# Interface substitutions in a minibinder against an ABM domain-containing protein

The target is an ABM domain-containing protein from Actinomycetota.

Target sequence: MSVMVILRFRGGADFGGRLQPAVDVLAAKPGFEGADVVQNLDEPDLWALVMRWKDVGSYRRALGGYESKVVVVPLLSEAVDEASAYDFPERVGENIPRAGG

Starting minibinder sequence: SEKKELIKAFKKVIKEYLKEGKINEAKALFLILYVKANLEDLLKVKEIYGLTNEEVAEIFAKFYANVPISEEDIEELLKSQ

Backbone model:
């Protein structure tokens, strides 16, 4: 089962295209399973990058390479400041306590 | 050296995060410094984006504070000295 990584961004109409270089770098990394760049239906300047990864470790390792540090991390650091990794509740309760959020 | 100045800035930013109670941000920077891994990559980011040493620290701290770091990830970082 994969984990989901959801990053939200505020940006204008061309913002989604700005994410493409980062998605391209990540898509070449082991454990990448897919990405969607989407807009909020009520707030068109609110974007989300929704990714699936084999596990949290594969996502973290993908962020460690040279291209990721140069292309991905500076761009994705523009995201709304919030935790981005999600899993199904039954696995979250087993591995990471959710109390105090 | 450039690496020494980057490390100095990271330590200063760590202290500031700890004073603000931003433990995850401080932890992320500490792990980067402890393993000394990828400091050359961070200097490249600094050069490409025209950043200060503190801005580099802040970008990476904010991003990694929002990415879970497992014990396996920590062990891997420790090995890359």
């Amino acid at each position: 089962m994969s984990v989901m990584v959801i990053l939200r961004f505020r940006g204008g109409a061309d913002f989604g295209g700005r994410l493409q270089p980062a998605v391209d770098v990540l898509a070449a990394k082991p454990g990448f399973e897919g990405a969607d760049v989407v807009q909020n239906l009520d707030e068109p300047d609110l974007w989300a990058l929704v990714m699936r990864w084999k596990d949290v470790g594969s996502y973290r390792r993908a962020l460690g390479g040279y291209e990721s540090k140069v292309v991905v991390v500076p761009l994705l650091s523009e995201a709304v400041d919030e935790a981005s990794a999600y899993d199904f509740p039954e696995r979250v309760g087993e591995n990471i306590p959710r109390a105090g959020g | 050296s450039e690496k020494k100045e980057l490390i100095k800035a990271f330590k200063k930013v760590i202290k500031e995060y700890l004073k603000e109670g931003k433990i995850n941000e401080a932890k992320a920077l500490f792990l980067i410094l402890y393993v000394k891994a990828n400091l050359e990559d961070l200097l490249k980011v600094k050069e490409i984006y025209g950043l200060t040493n503190e801005e580099v620290a802040e970008i990476f701290a904010k991003f990694y504070a929002n990415v879970p770091i497992s014990e396996e990830d920590i062990e891997e970082l420790l090995k890359s000295q």

All structures are predicted, and every effect on binding is computed from the modelled interface rather than measured.

## 1. K44V/I59T/V67Y

K44V/I59T/V67Y is disfavored by the calculation, so the starting design remains the running best. Originally, binder K44 in helix 3 rests against target Y66, I59 in helix 4 grazes target V73, P74 and S77, and loop residue V67 meets target Y59 and L63. The variant cannot be placed reliably on the target. Tyrosine may crowd the space that valine fills, but the three effects are not separable.

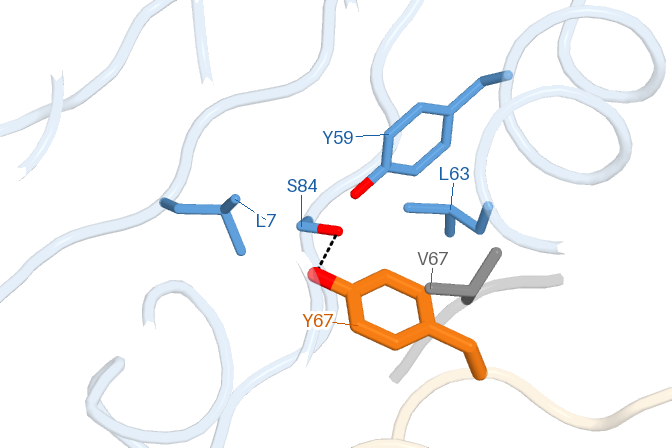
Binder V67Y with target L7, Y59, L63 and S84, showing the old side chain in gray, the new one in orange and target residues in blue. Dashes in these pictures mark polar contacts in a single prediction; the description keeps to bonds found in a majority of the models.

## 2. D41L

Predicted affinity decreases with D41L. Binder D41 in helix 3 lies against target Y66 and K69 and forms a salt bridge with the lysine. Leucine cannot supply the matching negative charge, a likely cause of the decline, although its own contacts are uncertain.

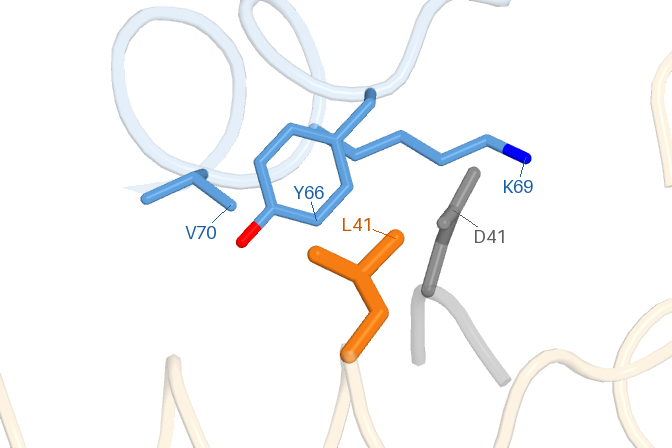
Binder D41L with target Y66, K69 and V70.

## 3. V45E/E72Q/E76D

The calculation disfavors V45E/E72Q/E76D. In the running best, binder V45 in helix 3 sits against target K69 and V70, while E72 and E76 in helix 5 only brush target R61. No dependable arrangement emerges for the variant. V45E alters the most substantial of these contacts, but this design alone cannot assign it the blame.

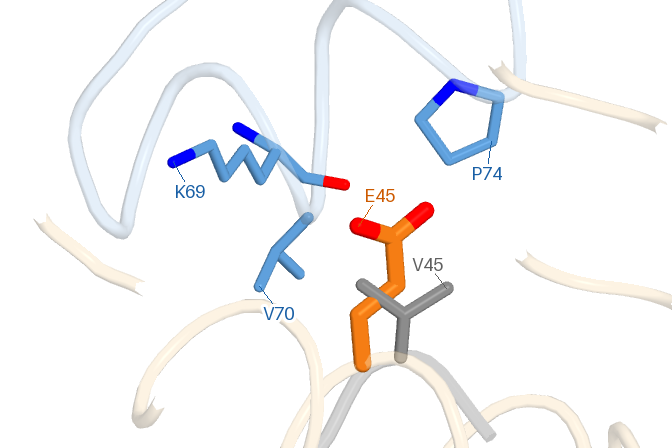
Binder V45E with target K69, V70 and P74.

## 4. D41Q/V45A/Y64F

D41Q/V45A/Y64F lowers predicted affinity. Glutamine removes the charge that pairs with target K69, and alanine offers less nonpolar surface to target K69 and V70. In helix 4, phenylalanine lacks the hydroxyl through which binder Y64 hydrogen-bonds to the backbone of target L63. Any of these losses could contribute, and the new model is too uncertain to distinguish them.

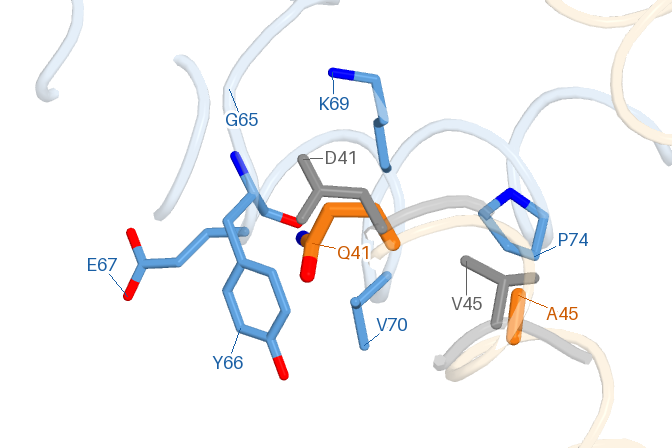
Binder D41Q/V45A, overlaid on the earlier design's pose, near target Y66, K69 and V70.

## 5. F63Y

F63Y is disfavored by the calculation. Binder F63 in helix 4 occupies a largely hydrophobic patch formed by target L63, V73, L76 and S77. The tyrosine's contacts cannot be established, but its only addition is a hydroxyl, which suggests that the patch tolerates extra polarity or bulk poorly.

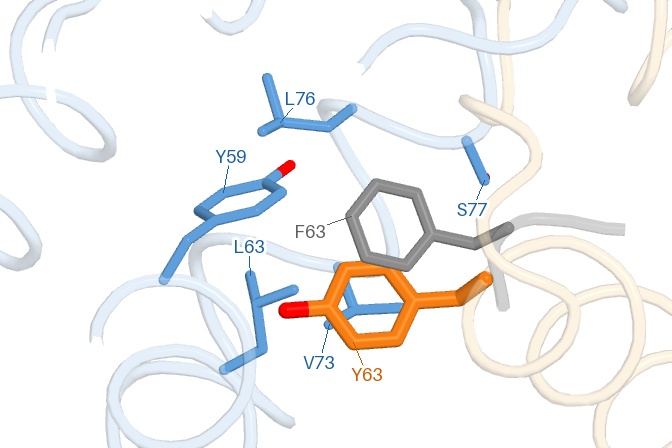
Binder F63Y, overlaid on the earlier design's pose, with target Y59, L63, V73, L76 and S77.

## 6. Y64W/N66H/P68S

With Y64W/N66H/P68S, predicted affinity decreases. Beforehand, binder Y64 contacts target L63, N66 at the end of helix 4 hydrogen-bonds to the target loop spanning D81 to S84, and loop residue P68 rests on target V56 and A85. The substitutions enlarge two side chains and replace a rigid proline with a small polar residue. Crowding and a looser loop are both plausible, but the variant has no reliable placement in which to check either.

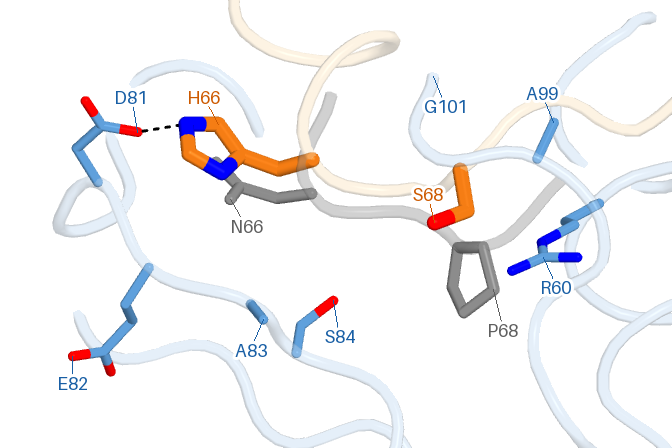
Binder N66H/P68S near target R60, D81, E82, A83 and S84.

## 7. V45Y

The calculation disfavors V45Y. The compact binder valine fits against target K69 and V70, whereas the tyrosine variant has no well-defined binding mode. A large aromatic ring probably needs more room than these facing helices provide.

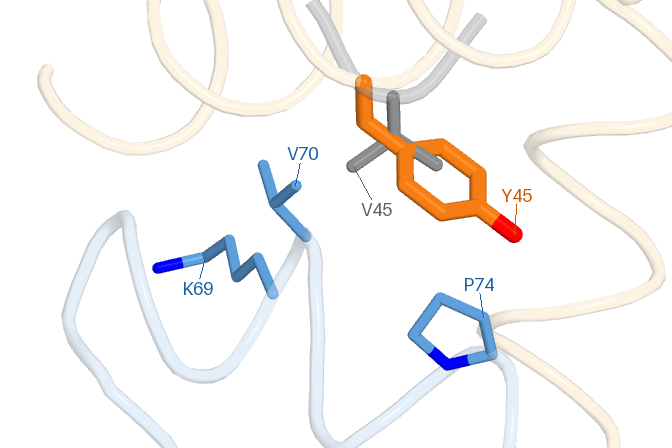
Binder V45Y with target K69, V70 and P74.

## 8. D73Q

D73Q decreases predicted affinity. Binder D73 in helix 5 forms a salt bridge with target R60. Glutamine can still make hydrogen bonds, but it is longer and neutral. Its position in the complex is uncertain, so the importance of the charge pair is an inference.

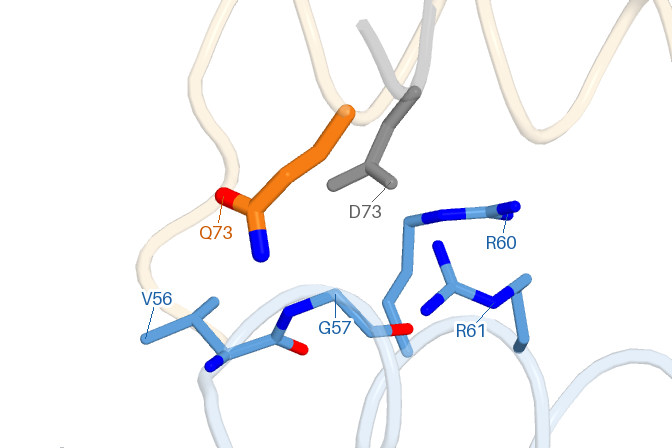
Binder D73Q, overlaid on the earlier design's pose, with target V56, G57, R60 and R61.

## 9. V45E

On its own, V45E is disfavored by the calculation. Glutamate might seem a good partner for target K69, yet no trustworthy complex results. The original valine makes nonpolar contact with that lysine and with target V70, and burying a carboxylate there is probably costly. The substitution is thus unfavorable even without the helix 5 changes of design 3.

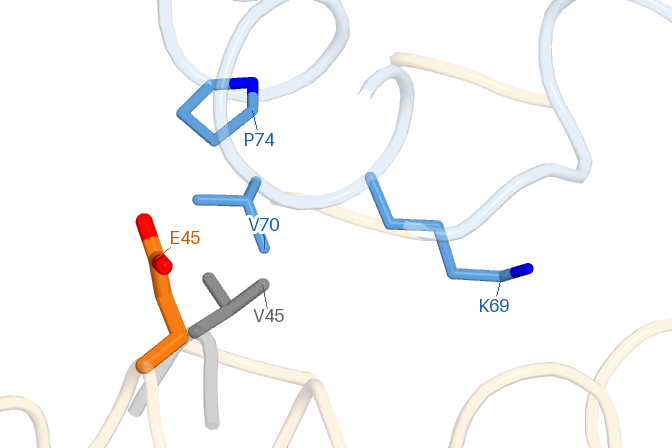
Binder V45E, overlaid on the earlier design's pose, with target K69, V70 and P74.

## 10. E40D

E40D leaves predicted affinity essentially unchanged and is not carried forward. Neither acid at this helix 3 position makes a persistent contact with the target. Shortening the side chain while keeping its charge appears to matter little here.

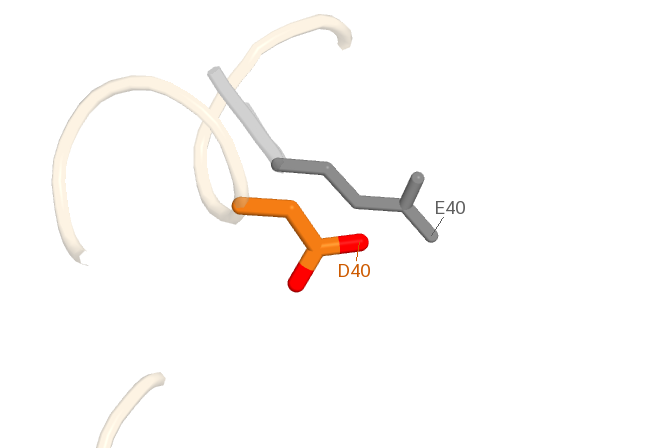
Binder E40D, with no target residue near enough to be drawn.

## 11. N66V

Predicted affinity decreases with N66V. Binder N66 hydrogen-bonds to target D81 and the backbone of A83, lies against E82, and makes a backbone hydrogen bond to S84. The variant's contacts are unresolved, but a branched, nonpolar side chain is plausibly a poor match for this acidic loop.

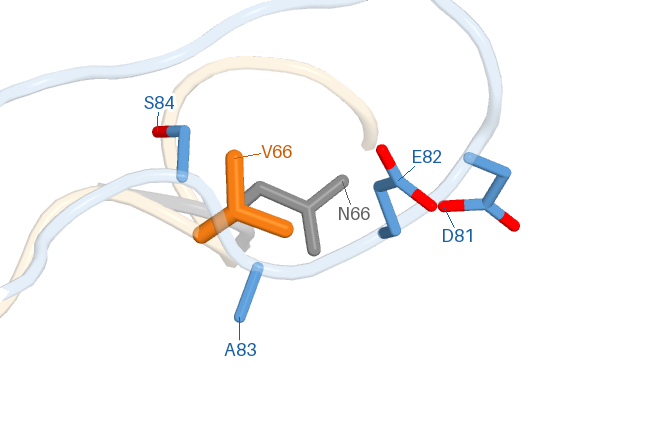
Binder N66V with target D81, E82, A83 and S84.

## 12. Y49W/N66D/D73K

Y49W/N66D/D73K is disfavored by the calculation, leaving the starting design as the running best. Binder Y49 in helix 3 hydrogen-bonds to the backbone of target V70 and leans on P74, a geometry that tryptophan may not reproduce. N66D brings negative charge toward target D81 and E82, and D73K turns the partner of target R60 positive. Repulsion could arise at both sites, but the modelled complex is unreliable and no single cause is isolated.

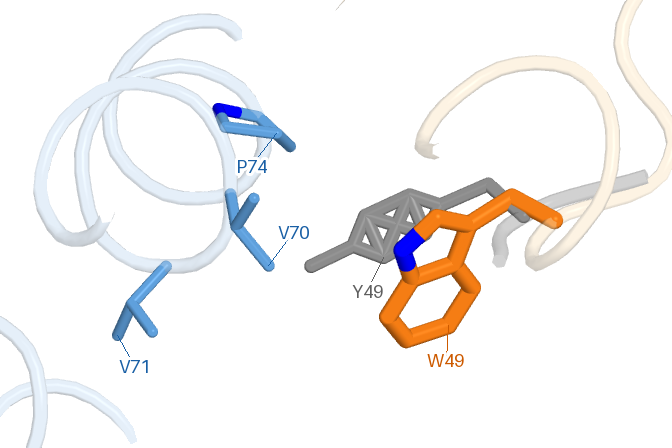
Binder Y49W, overlaid on the earlier design's pose, with target V70, V71 and P74.

## 13. A37E/Y64F/N66K

A37E/Y64F/N66K greatly increases predicted affinity, and all three substitutions enter the new running best. Binder F64 gives up the hydrogen bond to the backbone of target L63, but stays against that residue and also reaches V73. Binder K66 retains contact with target E82 while losing the asparagine's hydrogen bonds. Position 37 in helix 3 has no lasting target contact before or after, and binder I69 gains one with target R60.

Phenylalanine may suit the hydrophobic patch better, and lysine may complement the acidic loop in a way that valine and aspartate cannot. None of the three can be credited individually, however, and Y64F also occurs in the disfavored design 4.

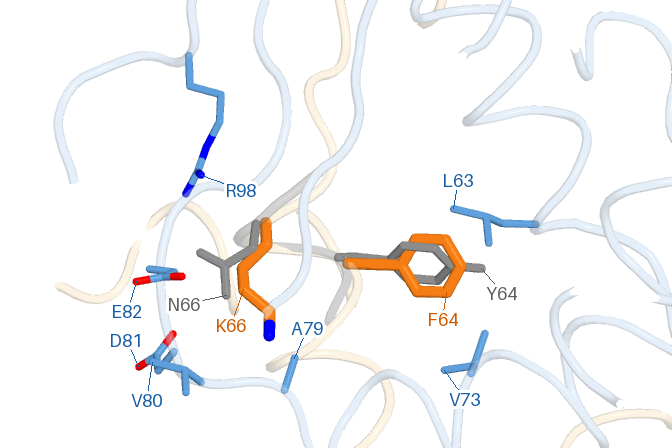
Binder Y64F/N66K near target L63, V73, D81 and E82.

## 14. A26E/I48K/Y49K

Predicted affinity is about the same with A26E/I48K/Y49K, and the running best stays design 13. Binder E26 in helix 2 forms a salt bridge with target R98, where alanine had no stable contact. Binder K48 still touches target V70, and K49 keeps the contact with target P74 but loses the hydrogen bond to V70. Elsewhere, binder Y34 gains contact with target K69 and I59 with target V73 and P74, while F64 loses target V73. These gains and losses may offset one another.

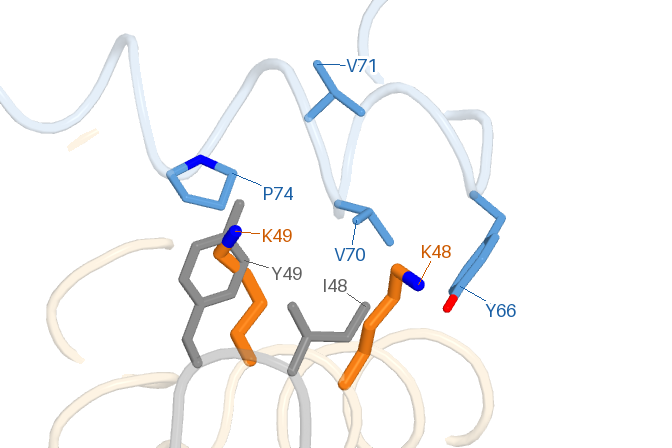
Binder I48K/Y49K with target Y66, V70, V71 and P74.

## 15. I48K

I48K alone is disfavored by the calculation and is not retained. Both isoleucine and lysine at this helix 3 position touch target V70, so the contacts do not explain the decline. Isoleucine may simply be the better nonpolar partner for valine, in which case the accompanying substitutions in design 14 presumably compensate for its loss.

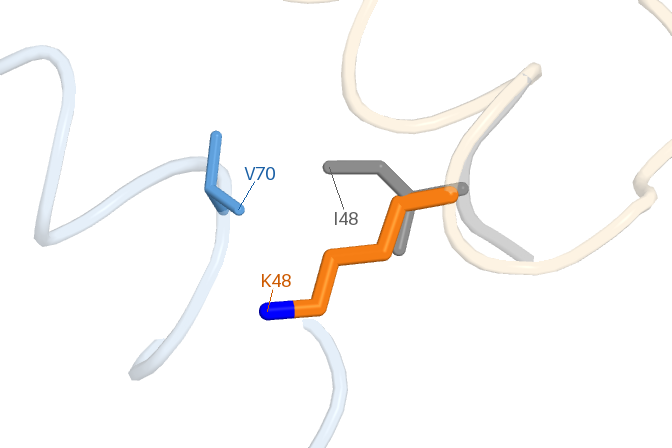
Binder I48K with target V70.

## 16. F63L

F63L is favored by the calculation and joins the running best. The binder leucine meets the same target residues as the phenylalanine: L63, V73, L76 and S77. Binder I59 gains contact with target V73, although V67 loses target L63 and binder E25 comes close to the like-charged target D81. Taken with F63Y, this suggests that a smaller, fully nonpolar side chain lets helix 4 settle better on the patch.

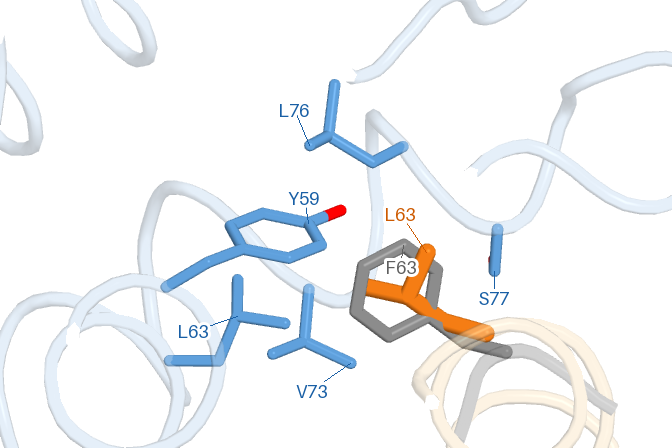
Binder F63L with target Y59, L63, V73, L76 and S77.

## Final design and target preferences

The best design overall is design 16, which carries A37E/F63L/Y64F/N66K and has far higher predicted affinity than the start.

Final sequence: SEKKELIKAFKKVIKEYLKEGKINEAKALFLILYVKENLEDLLKVKEIYGLTNEEVAEIFAKLFAKVPISEEDIEELLKSQ

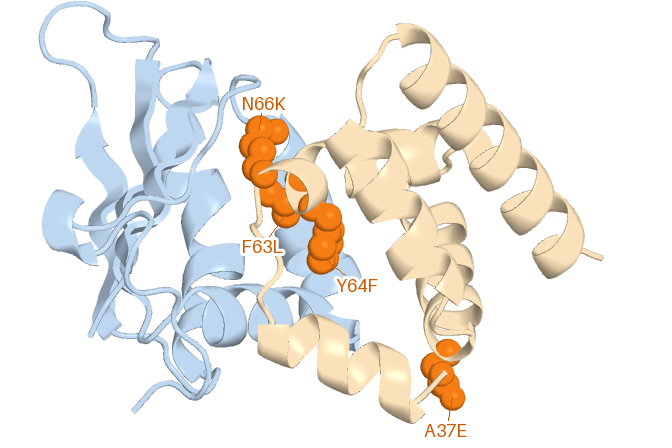
The whole final complex, with the target in pale blue, the binder in pale orange and side chains that differ from the start as orange spheres.

The final interface is modelled with confidence. On helix 4, the predictions favor nonpolar side chains: binder I59, F60, L63 and F64 surround target V73, with the last two also covering target L63. At binder position 63, leucine is preferred to phenylalanine, and phenylalanine to tyrosine. On helix 3, they favor compact V45 and hydrophobic I48 against target V70. Binder Y49 keeps its hydrogen bond to that residue's backbone, although its contribution is never tested alone.

Around these hydrophobic contacts, the predictions favor complementary charges. Binder D41 pairs with target K69, and binder D73 with target R60, which also contacts the binder loop from V67 to I69. In the final model, binder K66 forms a salt bridge with target D81 and a backbone hydrogen bond to S84, though the lysine is supported only as part of a combination.

The calculations argue against neutralizing either binder aspartate, placing a bulky or acidic residue at 45, introducing lysine alone at 48, adding a hydroxyl to the ring at 63, or putting valine at 66. They favor a binder with closely fitting nonpolar side chains against the target's helical surface, acids opposite target R60 and K69, and a polar, probably positive, residue facing the target's acidic loop.